Engineer: The target is a bacterial PPC domain-containing protein: MWFFKPETFFLERLNHGADLLGSITEIFRQHRGRMGSFTAIGAVKKAHIAFYDQERKEYLDSVIDEPAEILSCVGNVSEVEGEISVHAHITLGYRDGIARGGHLLEGTEVFACELFGAILEGEVLCREFDDVTGLKLWKRE

The starting nanobody, numbered sequentially along its chain, is: QVQLQESGGGLVQAGGSLRLSCAASGSISSSNAMGWYRQAPGKQREFVAISVSNGPSYAGSVKGRFTISRDNAKNTVYLQMNSLEPEDTAVYYCNVRIGYDRYWGQGTQVTVSA

Modelled complex:
């Protein structure tokens, strides 16, 4: 378990047409936020998401080229090999109340988005490959 | 570990066609997303097309003119580019995503003259 103090909280309105994951990443990079947490709501024009196949240890990508509500976008910020890495999951609302979601990837295009973020003060966590899951996870000592 | 080799770029007149190829070597699964990005001088690299498990997807600026296809037996992805415009001039990069990592080719120049 790792303990942090809040350094800064912020609200931001993302640009229409911007990449969702890329925008979050750039905001944290510009403010030197190496550790963070965030949530977002809004709408996307198009989504690029993935599902992790736990048996094959592979991500299966899907692109959904349809407008959708951002019902939730939640994630954290840490480091991979000394670089800021944003890990986010997204739940999208479609016509007739159908929900779809997964691991957020580059290629998810913002229609409108309101981001709440927290920059955390404390030890910088790094993700490393974990043989059991096939995922990059925060290293335990 | 994973290497990507693009080919098929060149100089073409507006309205013409080119077909790009990208051969991948190393440990690649047919479920790994493969795609094309491009970078014009003074601009950031931008998405063009991707082959994913639920079918192909395209940037709006190329939809209807470009077609991505994939030969899984050869681990090769193709980009058929029709009705080329001067604005399509860029270095075209092949990409594969494996887990969290993106692997990029060296790029192939496409130049469309007026």
């Amino acid at each position: 378990m790792w303990f942090f103090k809040p350094e800064t909280f912020f609200l931001e309105r993302l640009n229409h047409g911007a990449d969702l994951l890329g925008s979050i990443t750039e905001i944290f990079r510009q403010h030197r936020g190496r550790m963070g947490s965030f949530t977002a709501i809004g709408a996307v024009k198009k989504a690029h998401i993935a599902f992790y196949d736990q048996e094959r240890k592979e991500y299966l990508d899907s692109v959904i080229d349809e407008p959708a509500e951002i019902l939730s976008c939640v994630g954290n910020v840490s480091e991979v090999e000394g670089e800021i890495s944003v890990h986010a999951h997204i739940t999208l609302g479609y016509r007739d109340g159908i929900a779809r979601g997964g691991h957020l990837l580059e290629g998810t295009e913002v229609f409108a988005c309101e981001l709440f973020g927290a920059i955390l003060e404390g030890e910088v966590l790094c993700r490393e490959f974990d043989d059991v899951t096939g995922l990059k996870l925060w290293k335990r000592e | 570990q994973v290497q990507l080799q693009e080919s098929g770029g060149g100089l073409v007149q507006a309205g013409g066609s080119l077909r790009l190829s990208c051969a991948a070597s190393g440990s690649i699964s047919s479920s790994n997303a493969m795609g094309w990005y491009r970078q014009a001088p003074g601009k950031q690299r931008e998405f063009v097309a991707i082959s994913v498990s639920n079918g192909p997807s395209y940037a709006g600026s190329v939809k209807g003119r470009f077609t991505i296809s994939r030969d899984n037996a050869k681990n090769t992805v193709y980009l058929q580019m029709n009705s080329l415009e001067p604005e399509d001039t860029a270095v075209y990069y092949c990409n594969v995503r494996i887990g969290y990592d993106r692997y990029w080719g060296q790029g192939t120049q496409v130049t469309v003259s007026a």

Analyst: Every structure and binding outcome here is predicted rather than measured.

Engineer: The first round puts methionine in place of Tyr100, in the binder's CDR3. What happens?

Analyst: That mutation is expected to reduce affinity. Tyr100 hydrogen-bonds to the target's Tyr59 and lies against its Tyr59, His103, Leu135 and Lys136. Methionine lacks the polar hydroxyl, which may matter, but the variant cannot be placed reliably on the target. The starting sequence remains the working design.

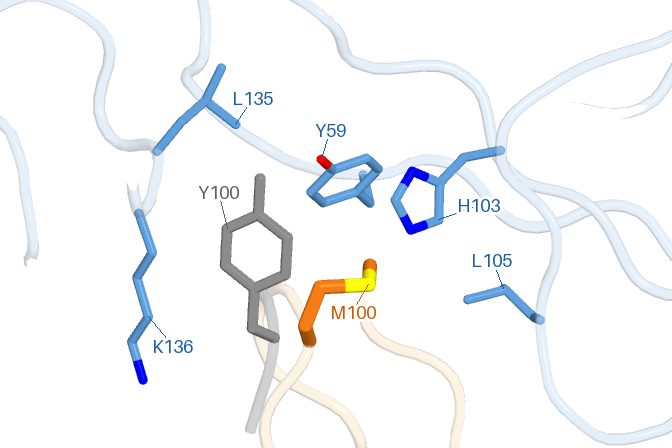
Methionine (orange) in place of binder Tyr100 (gray), with target Tyr59, His103, Leu135 and Lys136 in blue. In every panel, a dashed line is a polar contact in that particular model; the text follows the consensus of the predictions, so the two can differ.

Engineer: What about aspartate in place of Tyr100?

Analyst: Aspartate is expected to enhance affinity, and it joins the working design. It still touches target Tyr59 and Leu135, and hydrogen-bonds to the backbone of Lys136, plausibly because a carboxylate is a good acceptor. The whole binder also shifts: its Asn32 takes over from Ser29 and Ser31 in bonding to target Glu58, its Tyr37 meets Glu106, its Gln44 bonds to Arg29, and its Ala33 eases away from Asp61. The benefit may therefore extend beyond position 100.

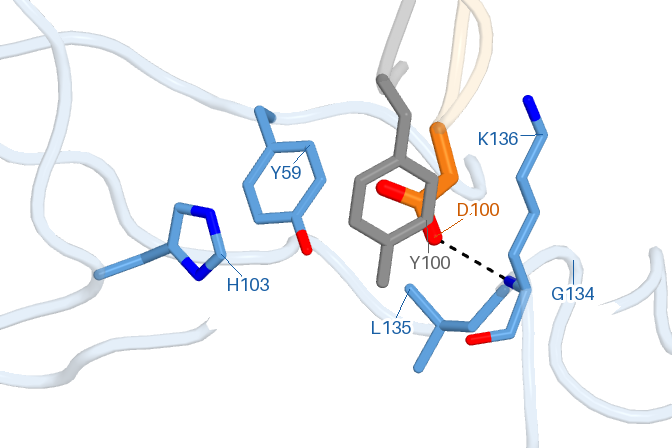
Aspartate in place of binder Tyr100, with target Tyr59, Leu135 and Lys136.

Engineer: How does the binder fare with arginine in place of Tyr58 in CDR2 and histidine in place of Arg102 in CDR3?

Analyst: Together they are expected to reduce affinity sharply. Binder Tyr58 bonds through its backbone to target Lys46, while Arg102 forms a salt bridge with target Glu106. Histidine, shorter and mostly neutral, would probably lose that bridge. No dependable complex emerges, though, and either mutation could be responsible.

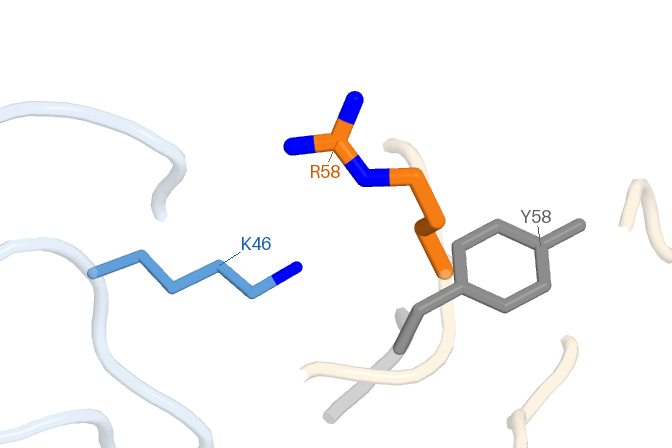
Arginine in place of binder Tyr58, with target Lys46.

Engineer: And glutamine in place of Ala33 in CDR1, with serine in place of Asn54 in CDR2?

Analyst: A large reduction in affinity is expected. In the working design, Ala33 grazes target Asp61 and Asn54 hydrogen-bonds to the backbone of target Val63. Glutamine might crowd its neighbors and serine might fall short, but the variant's placement is too uncertain to tell.

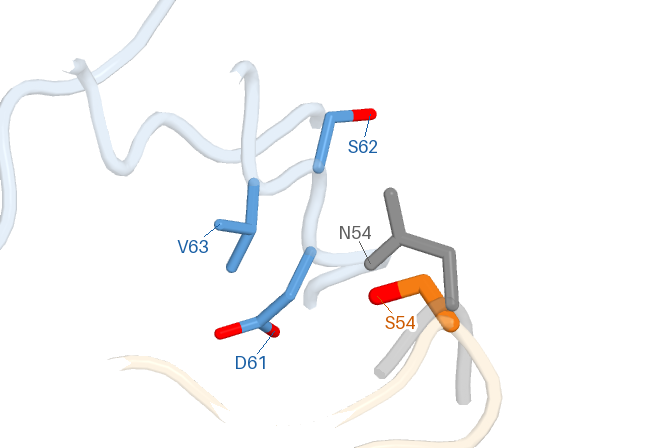
Serine in place of binder Asn54, overlaid on the earlier design's pose, with target Asp61, Ser62 and Val63.

Engineer: This round has methionine in place of Ser31 in CDR1 and leucine in place of Asn54. What is the prediction?

Analyst: The pair is expected to reduce affinity greatly. Binder Ser31 hydrogen-bonds to target Arg56, which methionine only brushes. Leucine gives up the bond to the target's Val63 backbone and skims Asp61 and Ser62. Elsewhere, binder Gln44 meets target Glu26 and binder Arg97 leaves target Tyr59. Both mutations replace hydrogen-bonding groups with greasy ones, a likely cost that cannot be divided between them.

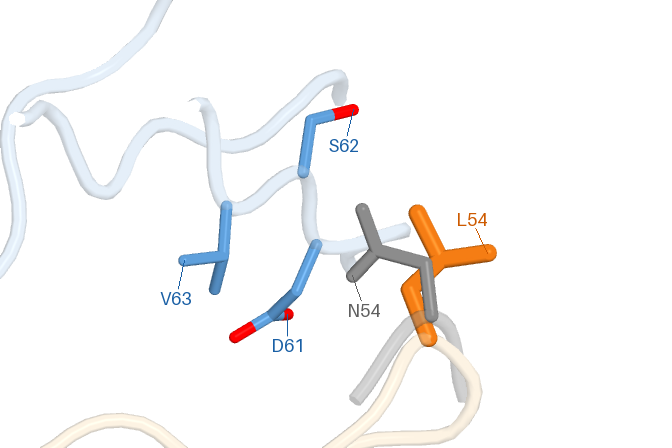
Leucine in place of binder Asn54, with target Asp61, Ser62 and Val63.

Engineer: What comes of phenylalanine in place of Ile50 and aspartate in place of Asn54, both in CDR2?

Analyst: Expected affinity is much reduced. Phenylalanine rests against target His48, as isoleucine does. Aspartate loses the bond to the target's Val63 backbone and sits at the edge of its Asp61, where like charges may repel. Binder Asn32 also loses its bond to target Glu58. The bulkier ring could share the blame.

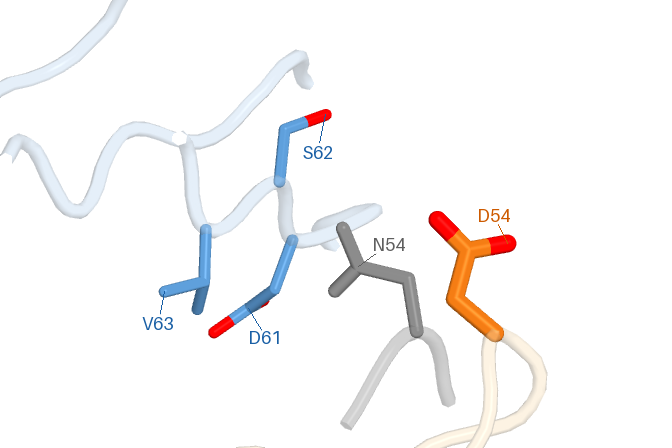
Aspartate in place of binder Asn54, with target Asp61, Ser62 and Val63.

Engineer: And glutamate in place of Asn54, alone?

Analyst: Affinity is expected to stay about the same, so the working design keeps asparagine. Glutamate preserves the bond to the target's Val63 backbone, and also touches and hydrogen-bonds to its Ser62, without evident gain. Negative charge is thus tolerated here, perhaps because glutamate reaches farther than aspartate.

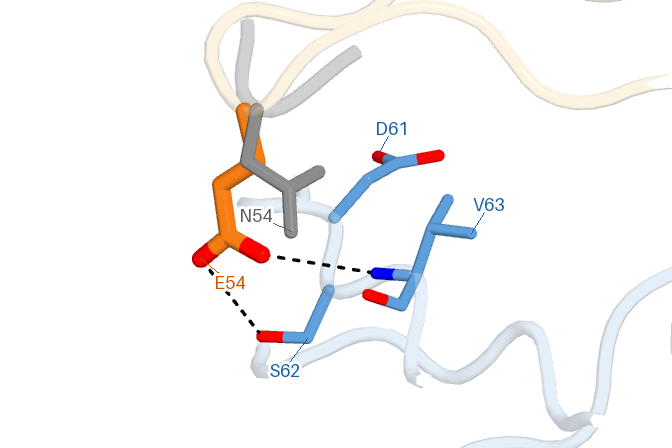
Glutamate in place of binder Asn54, with target Asp61, Ser62 and Val63.

Engineer: In CDR3, what does leucine in place of Ile98 do?

Analyst: It leaves expected affinity essentially unchanged and is not adopted. Either isomer makes only glancing contact with target Glu58, so this side chain probably contributes little directly. Binder Arg97 loses contact with target Tyr59 at no apparent cost.

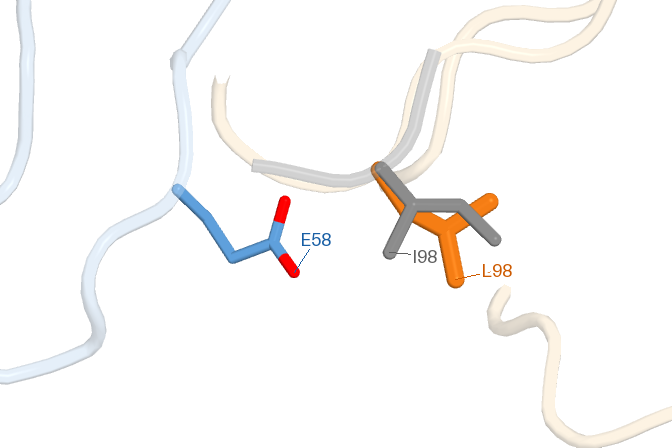
Leucine in place of binder Ile98, with target Glu58.

Engineer: How about alanine in place of Val52, in CDR2?

Analyst: That is expected to reduce affinity, so valine stays. Valine sits against target Asp61, whereas alanine scarcely reaches Asp61 or Val63. The smaller side chain probably leaves a gap, and a new hydrogen bond from binder Tyr37 to target Glu106 does not appear to compensate.

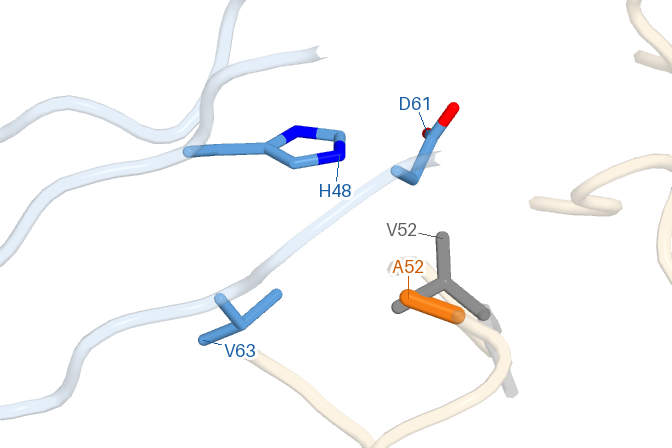
Alanine in place of binder Val52, with target His48, Asp61 and Val63.

Engineer: What about valine in place of Ser57, in the same loop?

Analyst: Enhanced affinity is expected, and Val57 joins Asp100 in the working design. Serine contacts target Val63, while valine covers both Val63 and Gly107, suggesting that a branched, nonpolar group fits this patch better. Binder Tyr37 gains a hydrogen bond to target Glu106, although binder Asn54 and Tyr58 lose theirs to target Val63 and Lys46.

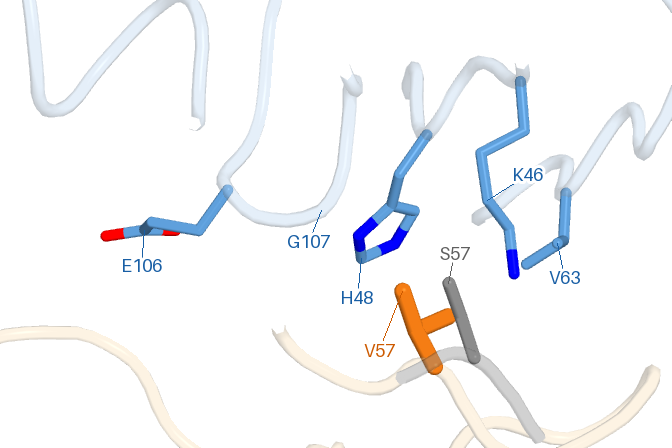
Valine in place of binder Ser57, with target His48, Val63, Glu106 and Gly107.

Engineer: Now take serine in place of Asn32 in CDR1 and glutamate in place of Arg97 in CDR3. What follows?

Analyst: This combination is expected to reduce affinity severely. Binder Asn32 by now only grazes target Glu58, but Arg97 leans on target Tyr59 and forms a salt bridge with Asp61. Glutamate would face that aspartate with a like charge. That is a plausible cause, though the mutations come together and the variant has no trustworthy binding arrangement.

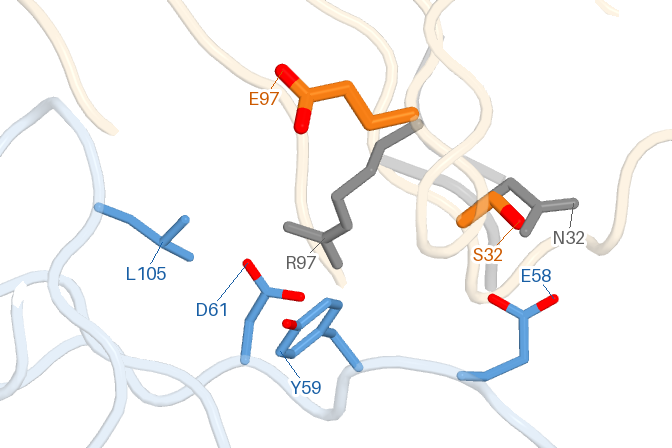
Glutamate in place of binder Arg97 and serine in place of Asn32, overlaid on the earlier design's pose, with target Glu58, Tyr59 and Asp61.

Engineer: And lysine in place of Arg97, with isoleucine in place of Gly99, also in CDR3?

Analyst: Here too, affinity is expected to be far lower. Binder Gly99 bonds through its backbone to target Glu58, and isoleucine could distort that stretch of loop. Lysine keeps the positive charge but may not match arginine's fit with target Asp61 and Tyr59. Without a reliable model of the complex, both ideas remain conjecture.

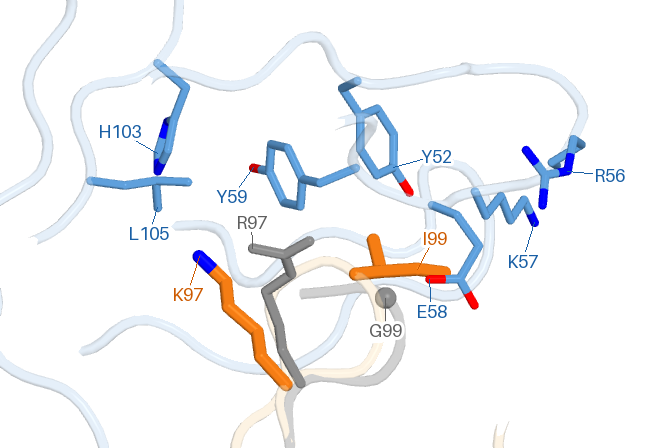
Isoleucine in place of binder Gly99 and lysine in place of Arg97, overlaid on the earlier design's pose, with target Lys57, Glu58 and Tyr59.

Engineer: What does threonine in place of Ser31 do in CDR1?

Analyst: No real change in affinity is expected, and serine stays. Both residues make only faint contact with target Arg56, so the added methyl group seems to have little to act on.

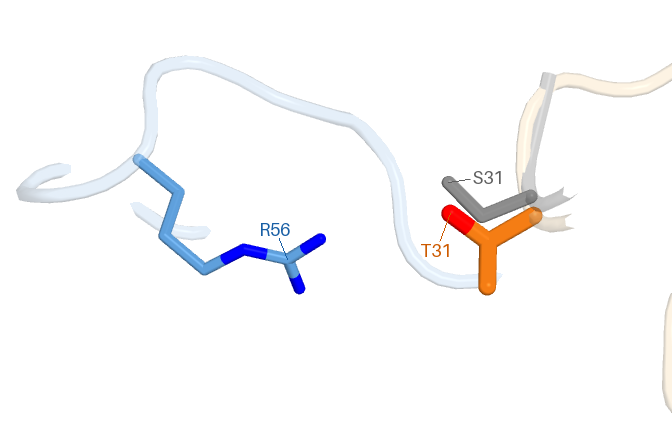
Threonine in place of binder Ser31, with target Arg56.

Engineer: How does CDR3 take asparagine in place of Gly99 and valine in place of Asp100?

Analyst: These mutations are expected to reduce affinity steeply. The backbone bond from position 99 to target Glu58 gives way to light contact with Lys57, Glu58 and Tyr59. Valine nestles against target Tyr59, Phe129, Gly134 and Leu135, but loses aspartate's bond to the Lys136 backbone. Broader nonpolar contact apparently cannot replace those bonds, though neither mutation is isolated.

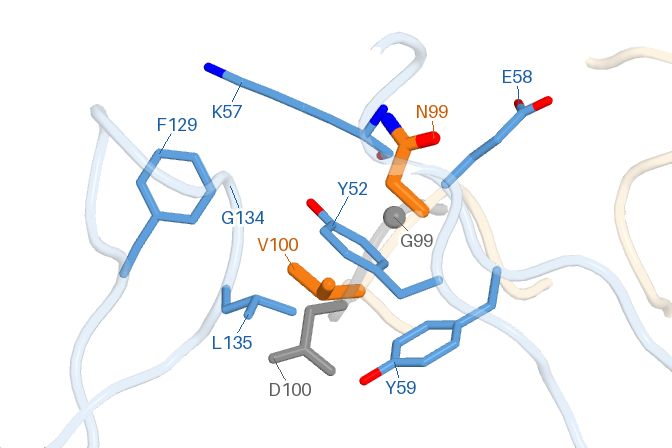
Valine in place of binder Asp100 and asparagine in place of Gly99, with target Glu58, Tyr59, Phe129 and Leu135.

Engineer: This round combines valine in place of Asn32 in CDR1 with glutamate in place of Asn54 in CDR2. How does it compare?

Analyst: The pair is expected to enhance affinity, and both enter the working design. Binder Asn54 merely rests against target Val63, whereas glutamate hydrogen-bonds to its backbone. Position 32 goes from brushing target Glu58 to having no consistent partner. Binder Tyr58 regains its backbone bond to target Lys46, and binder Gln44 touches and bonds to target Glu26, while binder Gly99 loses its bond to Glu58. This round alone cannot apportion the credit.

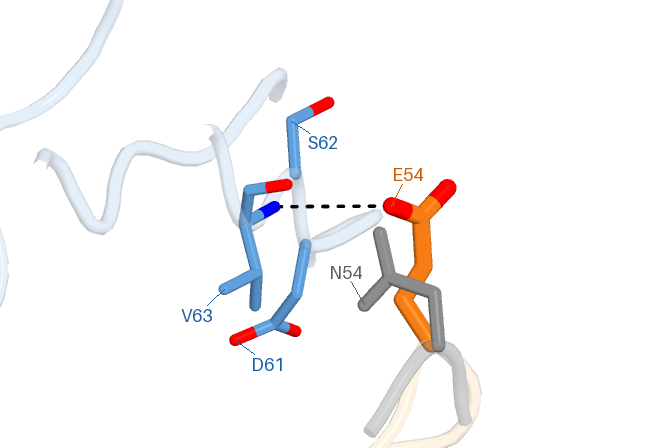
Glutamate in place of binder Asn54, with target Asp61, Ser62 and Val63.

Engineer: What happens with asparagine in place of Glu54, keeping Val32?

Analyst: The reversal is expected to reduce affinity, so glutamate stays. Asparagine touches target Val63 without the backbone bond, and the binder's Gln44, Tyr58 and Asp100 lose hydrogen bonds to the target's Glu26, Lys46 and Tyr59, respectively. Glu54 therefore helps in this setting, perhaps by steadying the whole binder. It may have made no difference earlier because Asn54 still made the Val63 bond before Val57 arrived.

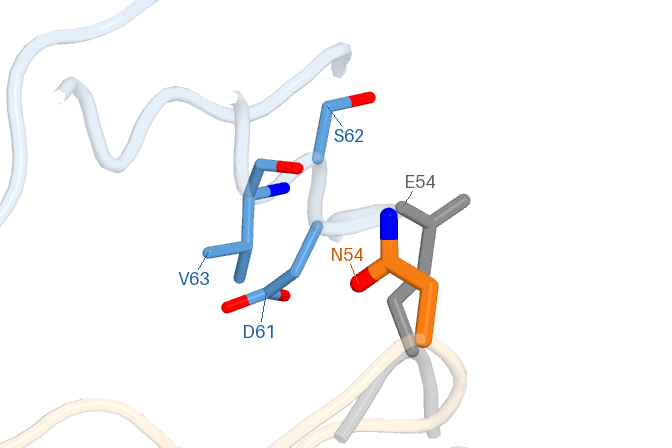
Asparagine in place of binder Glu54, with target Asp61, Ser62 and Val63.

Engineer: Which design comes out best overall?

Analyst: The one with valine in place of Asn32, glutamate in place of Asn54, valine in place of Ser57 and aspartate in place of Tyr100. Together these are expected to enhance affinity greatly over the start, and the interface is predicted with confidence.

Its sequence is: QVQLQESGGGLVQAGGSLRLSCAASGSISSSVAMGWYRQAPGKQREFVAISVSEGPVYAGSVKGRFTISRDNAKNTVYLQMNSLEPEDTAVYYCNVRIGDDRYWGQGTQVTVSA

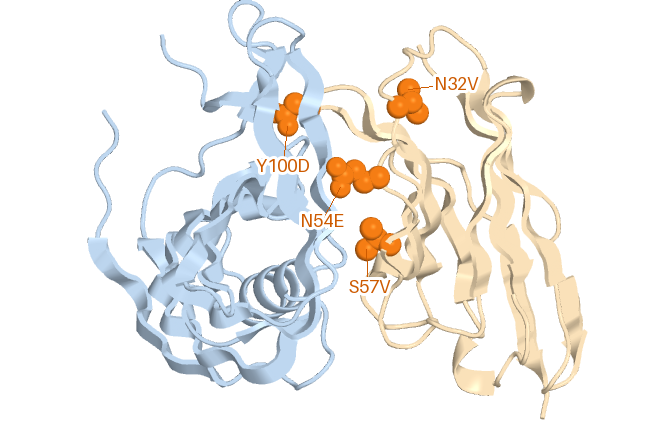
The whole final complex, with the target pale blue, the binder pale orange and side chains that differ from the start as orange spheres.

Engineer: So what does this target want from a binder?

Analyst: The predictions favor a CDR3 with complementary charges: Arg97 facing target Asp61, Asp101 facing target Lys136 and Arg102 facing target Glu106. At binder position 100 they favor aspartate, a short hydrogen-bond acceptor that engages target Tyr59 and the Lys136 backbone.

In CDR2, they favor valine's compact bulk at 52, against target Asp61, and at 57, against target His48, Val63 and Gly107. Position 54 does best with a polar side chain that reaches the target's Val63 backbone, which in the final design is glutamate, while the backbone of binder Tyr58 holds target Lys46. The binder's framework takes part too, with Tyr37 and Phe47 at target Glu106, and Gln44 bonding to target Glu26 and Arg29.

Conservative mutations at binder positions 31 and 98 make little predicted difference. The predictions disfavor alanine at 52 and methionine at 100. They also argue against replacing Arg97, Gly99 or Arg102, and against serine, leucine or aspartate at 54, although those warnings rest only on paired mutations.